Reading a minibinder's interface with a PatA-like domain

The target, from a PatA-like N-terminal domain-containing protein of Nitrospirota: MTSDISGFTLDDALLIVVLQRRTGELLIESGNNIGSIHFHEGNVLQALSPYSRAIGDLLVEDGILTESELLEVLKLQKLDPDIPIGALLINTGKVNFEAVEMMVHEQIRQALGEFKVWVRVNISFVEKDLKPVDTIHLPAHEFISAEVLAHAHDRLSRIIGLKSKAPAPSIPSSQS

The starting design, a 69-residue minibinder: GLREAVREARKEFDEALADPDATADQVLDKATNLLMKTTALYEAQGKSLSEIYMAQIEILEPVVARFLN

Structure prediction before any mutation:
């Protein structure tokens, strides 16, 4: 799925990924800004912008984790950089699962909010074998707005019309 | 009542979705009616917003499956 026609929005792309239960990465480009949303079966696993704040920083800002504790875990992460910071925080007992889940959701919501104000975006989707870490995800009803669903008929009709726009679309057989 | 309205809207939607000659707009018209009736029933039953949204998503999934692959 790519945005190659004016008027195709992020809300359109999110709705389609949710309704198709897709798993993979949605890339959003606006000038030099690149954003990424990871999906599993239509739910968001991660959303990051160039301005996204790290989970550890969000936990410190909320007073759930001290700066000293965060620095301790970051030193451990240097030994194995592939381990996500949230997993290390849970496994070392510094924060509980609920706190990490809440901050992952906050990170996702902040990135989605940034993407909504980007202009002239290029949107593409790449299928990937992605799975939740510790079952953390933001479910569809938490990011598809009531307004998007209220206008789903017009959105889907427009999107479907865009896909059917081919040089030789002239078979009227099933439509009357 | 509301239950009967949902049953009738569901039947019409299912028939439209199964009709190979139905256009996307014809199926979406029936889906929209089913969405409205189901939302009204769920609100009367005191269902949460998340339950209502999931029901709406479930109604729309087969429309996308048919017309958007």

The site is mostly helical and joins two stretches of the target, Leu15 to Arg21 and Ala140 to Lys163. The binder meets it mainly with its second and third helices. All structures here are modelled, and every effect on binding is computed from them rather than measured. Each variant is made from the best design so far and compared with it.

The first variant combines D21H, at a loop aspartate that grazes the target's Ser174, with F67I, at a helix 3 phenylalanine resting on the target's Ile160. The pair is predicted to impair binding severely. No reliable bound structure emerges, so contacts cannot explain the loss or assign it to either mutation.

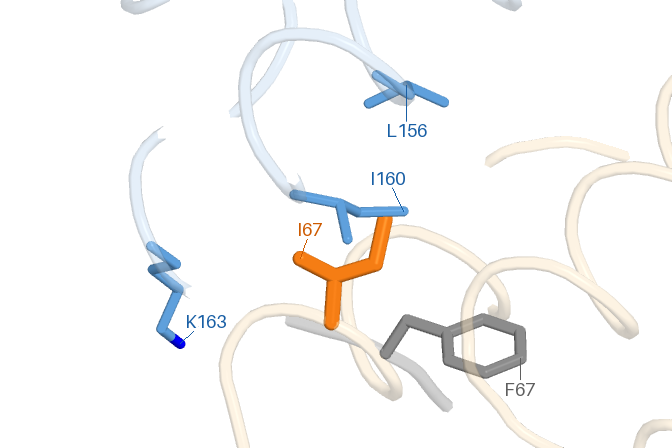
F67I beside target Leu156, Ile160 and Lys163, with the old side chain gray, the new one orange and target residues blue. Here and below, any dashes link polar atoms that lie close in one sampled model; some don't hold up in repeat predictions, and the text doesn't count them.

I57F changes a helix 3 isoleucine whose only target partner is Val18. It is predicted to improve binding greatly and is carried forward. Phe57 keeps that contact and adds the target's Leu19, Ala140, His141, Ile144 and Leu149. The ring probably fills a largely hydrophobic pocket between the two stretches of the site.

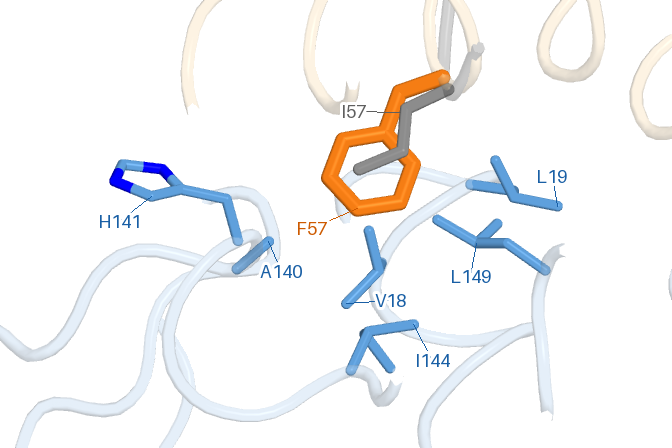
I57F among target Val18, Leu19, Ala140, His141, Ile144 and Leu149.

F57L puts leucine in that same pocket. Predicted binding is sharply impaired, and Phe57 stays. Leucine reaches the target's Val18, Leu19 and Leu149 but loses Ala140, His141 and Ile144, suggesting that in this design it leaves one wall uncovered.

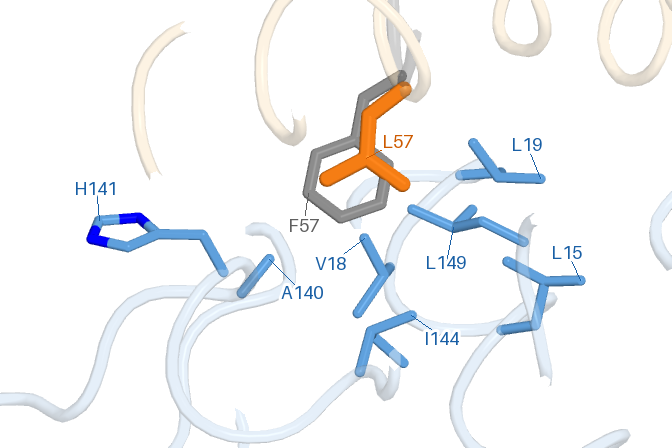
F57L with target Val18, Leu19, Ala140, His141, Ile144 and Leu149.

V64S replaces a helix 3 valine lying against the target's Leu19, Gln20 and Leu156. This is predicted to impair binding heavily. Serine keeps Leu19 and hydrogen bonds to Gln20 but loses Leu156, while binder Leu68 parts from target Lys163. The new bond apparently cannot repay the lost hydrophobic packing.

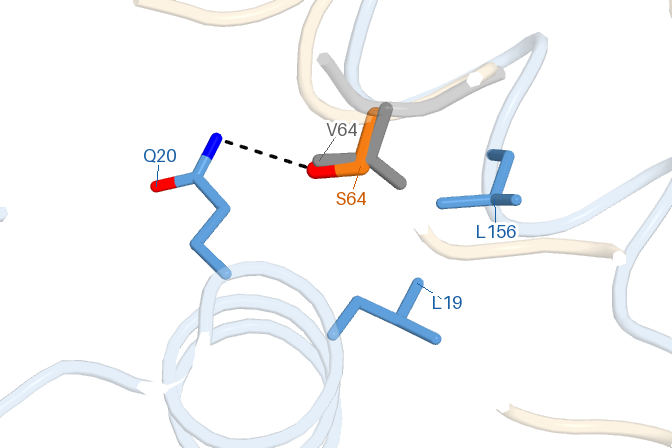
V64S beside target Leu19, Gln20 and Leu156.

The next variant pairs Y53K with F57L. On helix 3, Tyr53 touches the target's His141, Ala146 and Leu149 and hydrogen bonds to the Ala146 backbone, while Phe57 occupies the pocket a turn away. Together the mutations are predicted to improve binding, and both enter the best design so far.

Lys53 keeps the tyrosine's packing partners but bonds to the backbone of target His141 and Ile144. Leu57 now reaches target Ala140 and His141 as well as Val18, Leu19 and Leu149, and binder Met54 also meets His141. Since F57L alone does poorly, Y53K makes the difference when position 57 is leucine. The slimmer lysine, whose amine suits backbone carbonyls, may let the helix settle closer to the pocket wall.

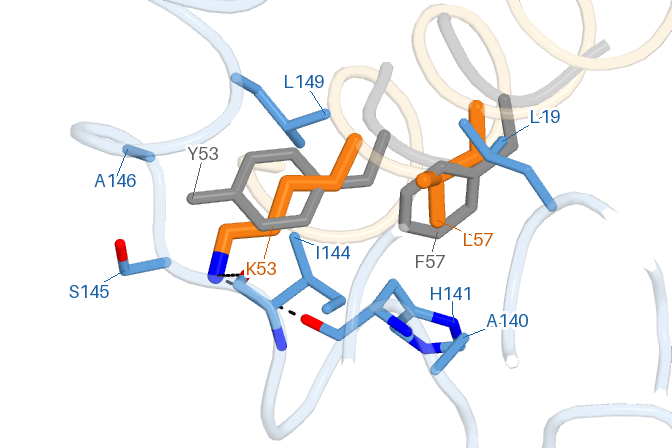
Y53K and F57L with target Leu19, Ala140, His141, Ile144, Ala146 and Leu149.

F67Y adds a hydroxyl to the ring that leans on target Ile160. Predicted binding is essentially unchanged, so Phe67 remains. Tyrosine makes the same contact, presumably because the ring does the work in both.

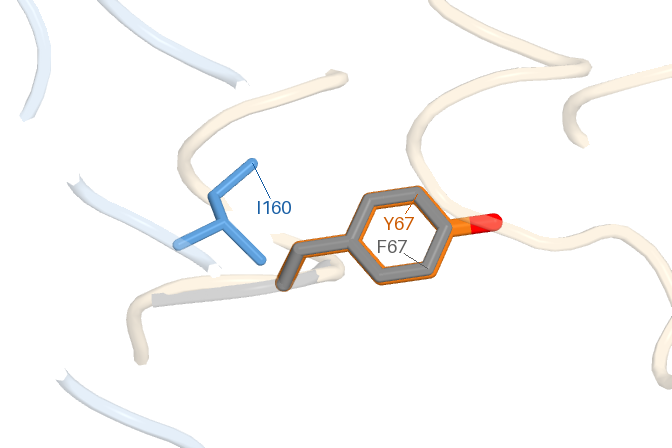
F67Y next to target Ile160.

D25E and T32M both alter helix 2, where Asp25 hydrogen bonds to target Ser157 and Thr32 brushes target His153. The pair has little predicted effect on binding and is not kept. Glu25 bonds to both His153 and Ser157, and Met32 lies against target Ala152 and His153, but binder Leu57 loses target Leu19. The gains and the loss may cancel.

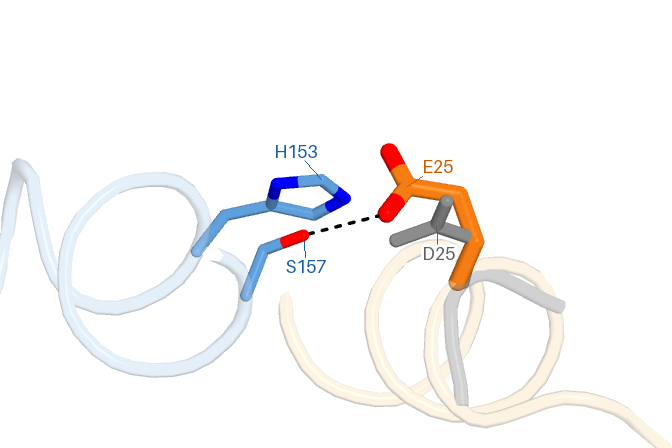
D25E with target His153 and Ser157.

L57W changes the leucine surrounded by the target's Val18, Leu19, Ala140, His141 and Leu149. The mutation is predicted to impair binding drastically, and the binder can no longer be placed with confidence. Tryptophan may be too bulky for the pocket, though there are no contacts to confirm it.

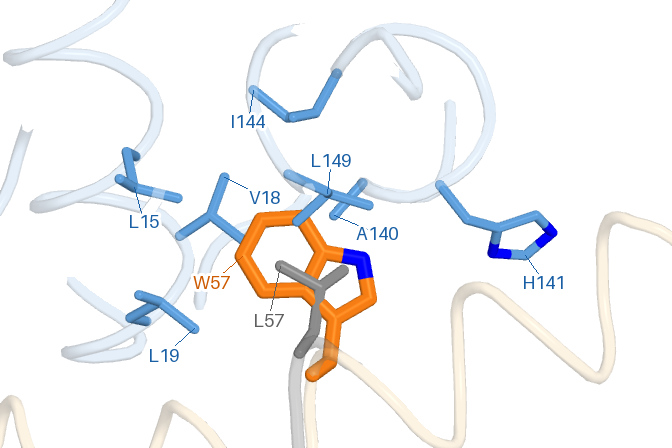
L57W among target Leu15, Val18, Leu19, Ala140, His141, Ile144 and Leu149.

K53E comes with V64M, altering the lysine bonded to the backbone of target His141 and Ile144 and the valine beside target Leu19, Gln20 and Leu156. The prediction is strongly impaired binding, with no dependable model of the complex. Glutamate cannot donate lysine's hydrogen bonds, and methionine may crowd the valine's space, but either or both could be responsible.

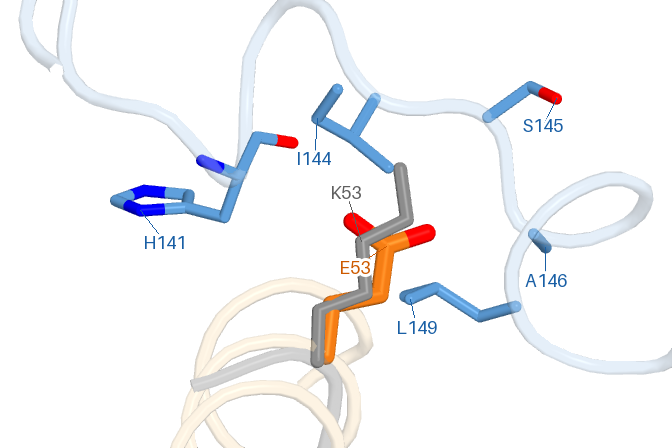
K53E beside target His141, Ile144, Ser145, Ala146 and Leu149.

M36E swaps a helix 2 methionine that has no consistent target partner. Binding is predicted to stay about level, and Met36 is retained. Glutamate finds no partner either, which likely explains the tolerance, although binder Thr32 now rests on target His153.

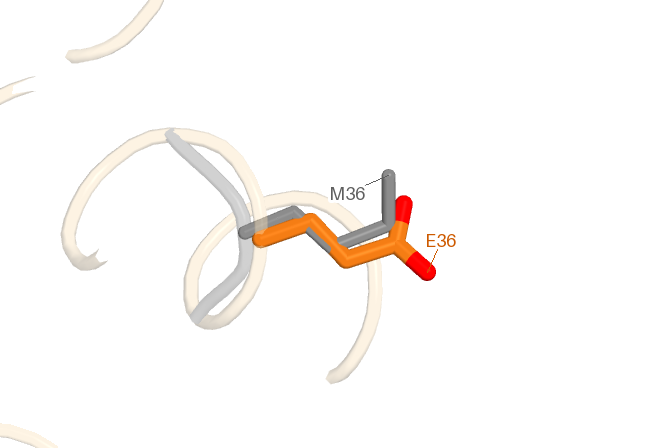
M36E, with no target residue near enough to draw.

A24G removes a helix 2 methyl group that touches target Ile160. Predicted binding hardly moves, and Ala24 stays. Glycine only skims Ile160, so this small contact seems to contribute little.

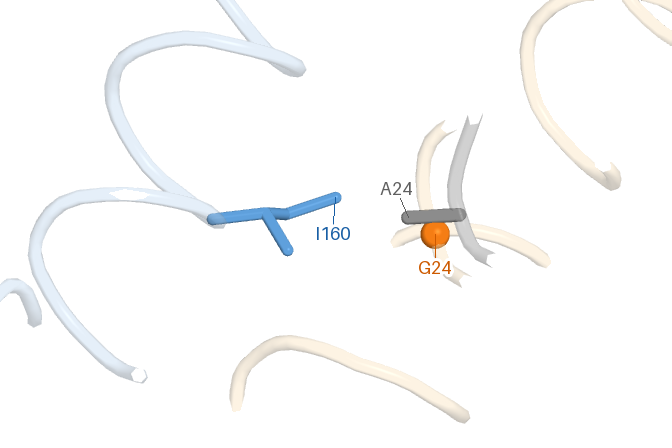
A24G next to target Ile160.

E61Q neutralizes a helix 3 glutamate that lies along the target's Leu19 and Arg21 and forms a salt bridge with the arginine. The mutation is predicted to leave binding much as it is, and is not adopted. Gln61 keeps Leu19 and loses Arg21, while binder Leu68 picks up target Ile16. The salt bridge looks dispensable.

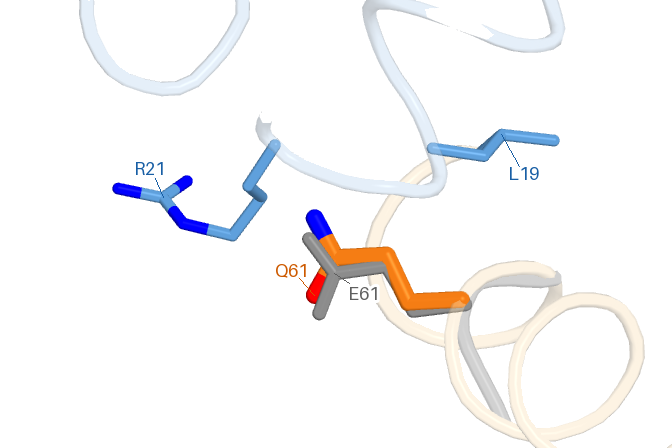
E61Q with target Leu19 and Arg21.

E61D shortens that same glutamate beside Leu19 and Arg21 while keeping its charge. It is predicted to impair binding substantially. Asp61 loses Arg21 and scarcely reaches Leu19. Binder Leu57 also loses target Val18 and Leu19, and binder Val64 loses target Gln20. Taken with the glutamine result, this suggests that length matters more than charge here, perhaps because covering Leu19 helps seat the helix.

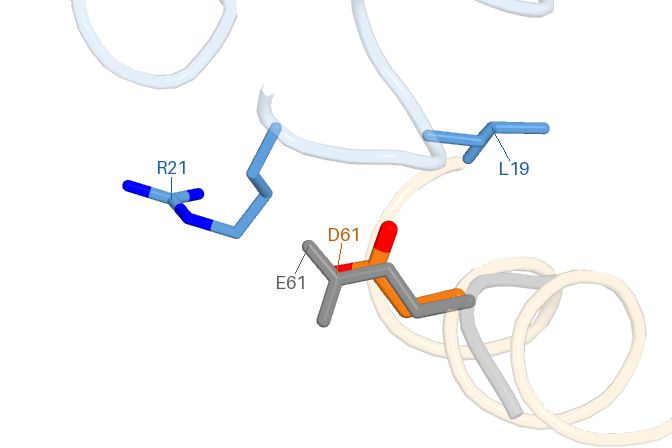
E61D with target Leu19 and Arg21.

M54V and L60Y change helix 3 residues that touch target His141 and Leu19, respectively. Predicted binding is comparable, and neither is carried forward. Both contacts survive, and Tyr60 adds target Ala152 and Leu156, while the hydrogen bond to target His153 passes from binder Asp29 to Thr32. The contacts do not explain why the wider packing brings no gain.

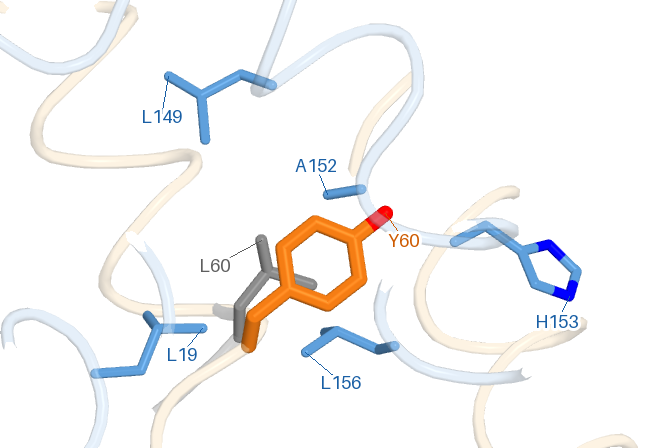
L60Y among target Leu19, Leu149, Ala152, His153 and Leu156.

L57V and F67D replace the pocket leucine and the ring on target Ile160. This combination is predicted to impair binding by a wide margin. Val57 reaches only target Leu149, Asp67 hardly meets Ile160, and binder Leu68 loses its backbone hydrogen bond to target Gln20, though it gains Ile16. Both mutations remove hydrophobic surface, so both plausibly contribute.

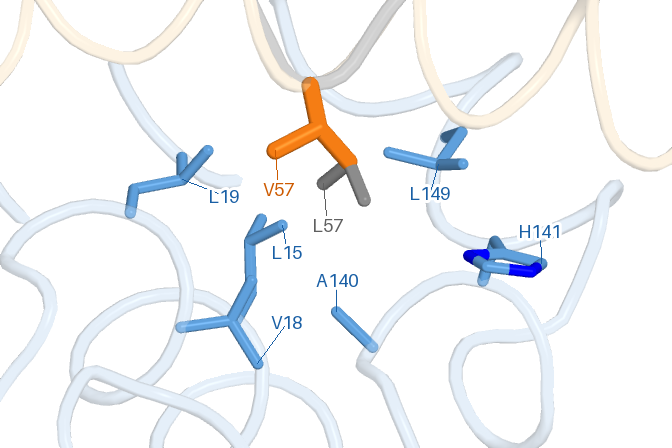
L57V with target Leu15, Val18, Leu19, Ala140, His141 and Leu149.

T32Q lengthens the helix 2 threonine at the edge of target His153. No appreciable change in binding is predicted, and Thr32 stays. Glutamine sits more fully against the histidine, but extra contact there appears to be worth little.

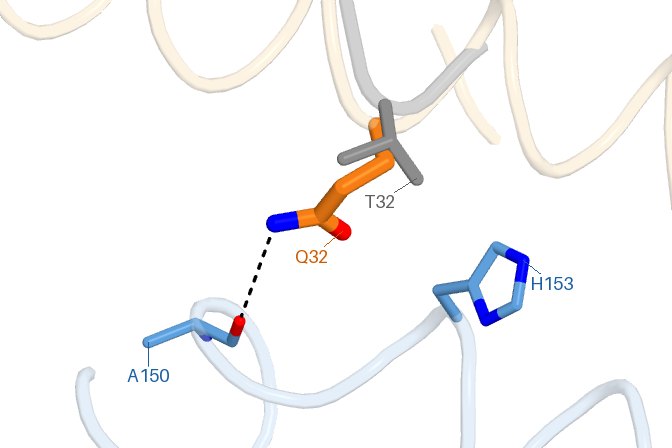
T32Q beside target Ala150 and His153.

The best design overall carries Y53K and I57L relative to the start, and is predicted to bind far better, with a confidently modelled interface: GLREAVREARKEFDEALADPDATADQVLDKATNLLMKTTALYEAQGKSLSEIKMAQLEILEPVVARFLN

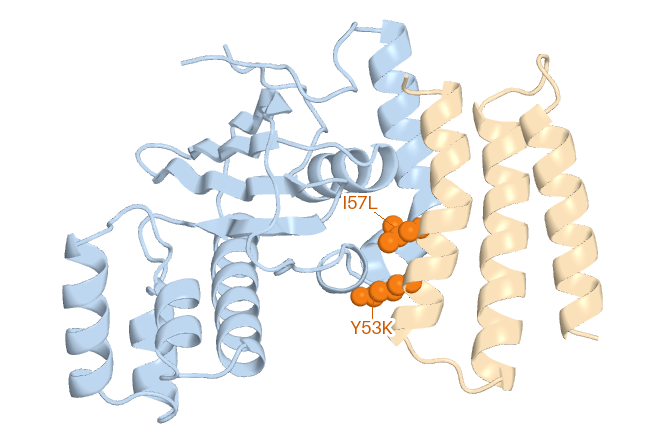
The final complex, with the target pale blue, the binder pale orange and the side chains that differ from the start as orange spheres.

Against this target, the predictions favor an interface carried by the binder's third helix. Position 57 wants a hydrophobic side chain that spans the pocket from target Val18 and Leu19 to Ala140 and His141. Phenylalanine does so alongside Tyr53, and leucine does so alongside Lys53, which hydrogen bonds to the target backbone and gives the better pairing. Further along the binder, position 61 favors the reach of glutamate or glutamine, and position 64 a compact nonpolar valine. At 67, phenylalanine and tyrosine cover target Ile160 about equally well.

The predictions argue against tryptophan at binder position 57, isoleucine or leucine there alongside Tyr53, aspartate at 61 and serine at 64. D21H with F67I, K53E with V64M, and L57V with F67D are also disfavored, though only as pairs. Helix 2 tolerates the mutations tried at 24, 25, 32 and 36, but none of those variants is predicted to improve binding.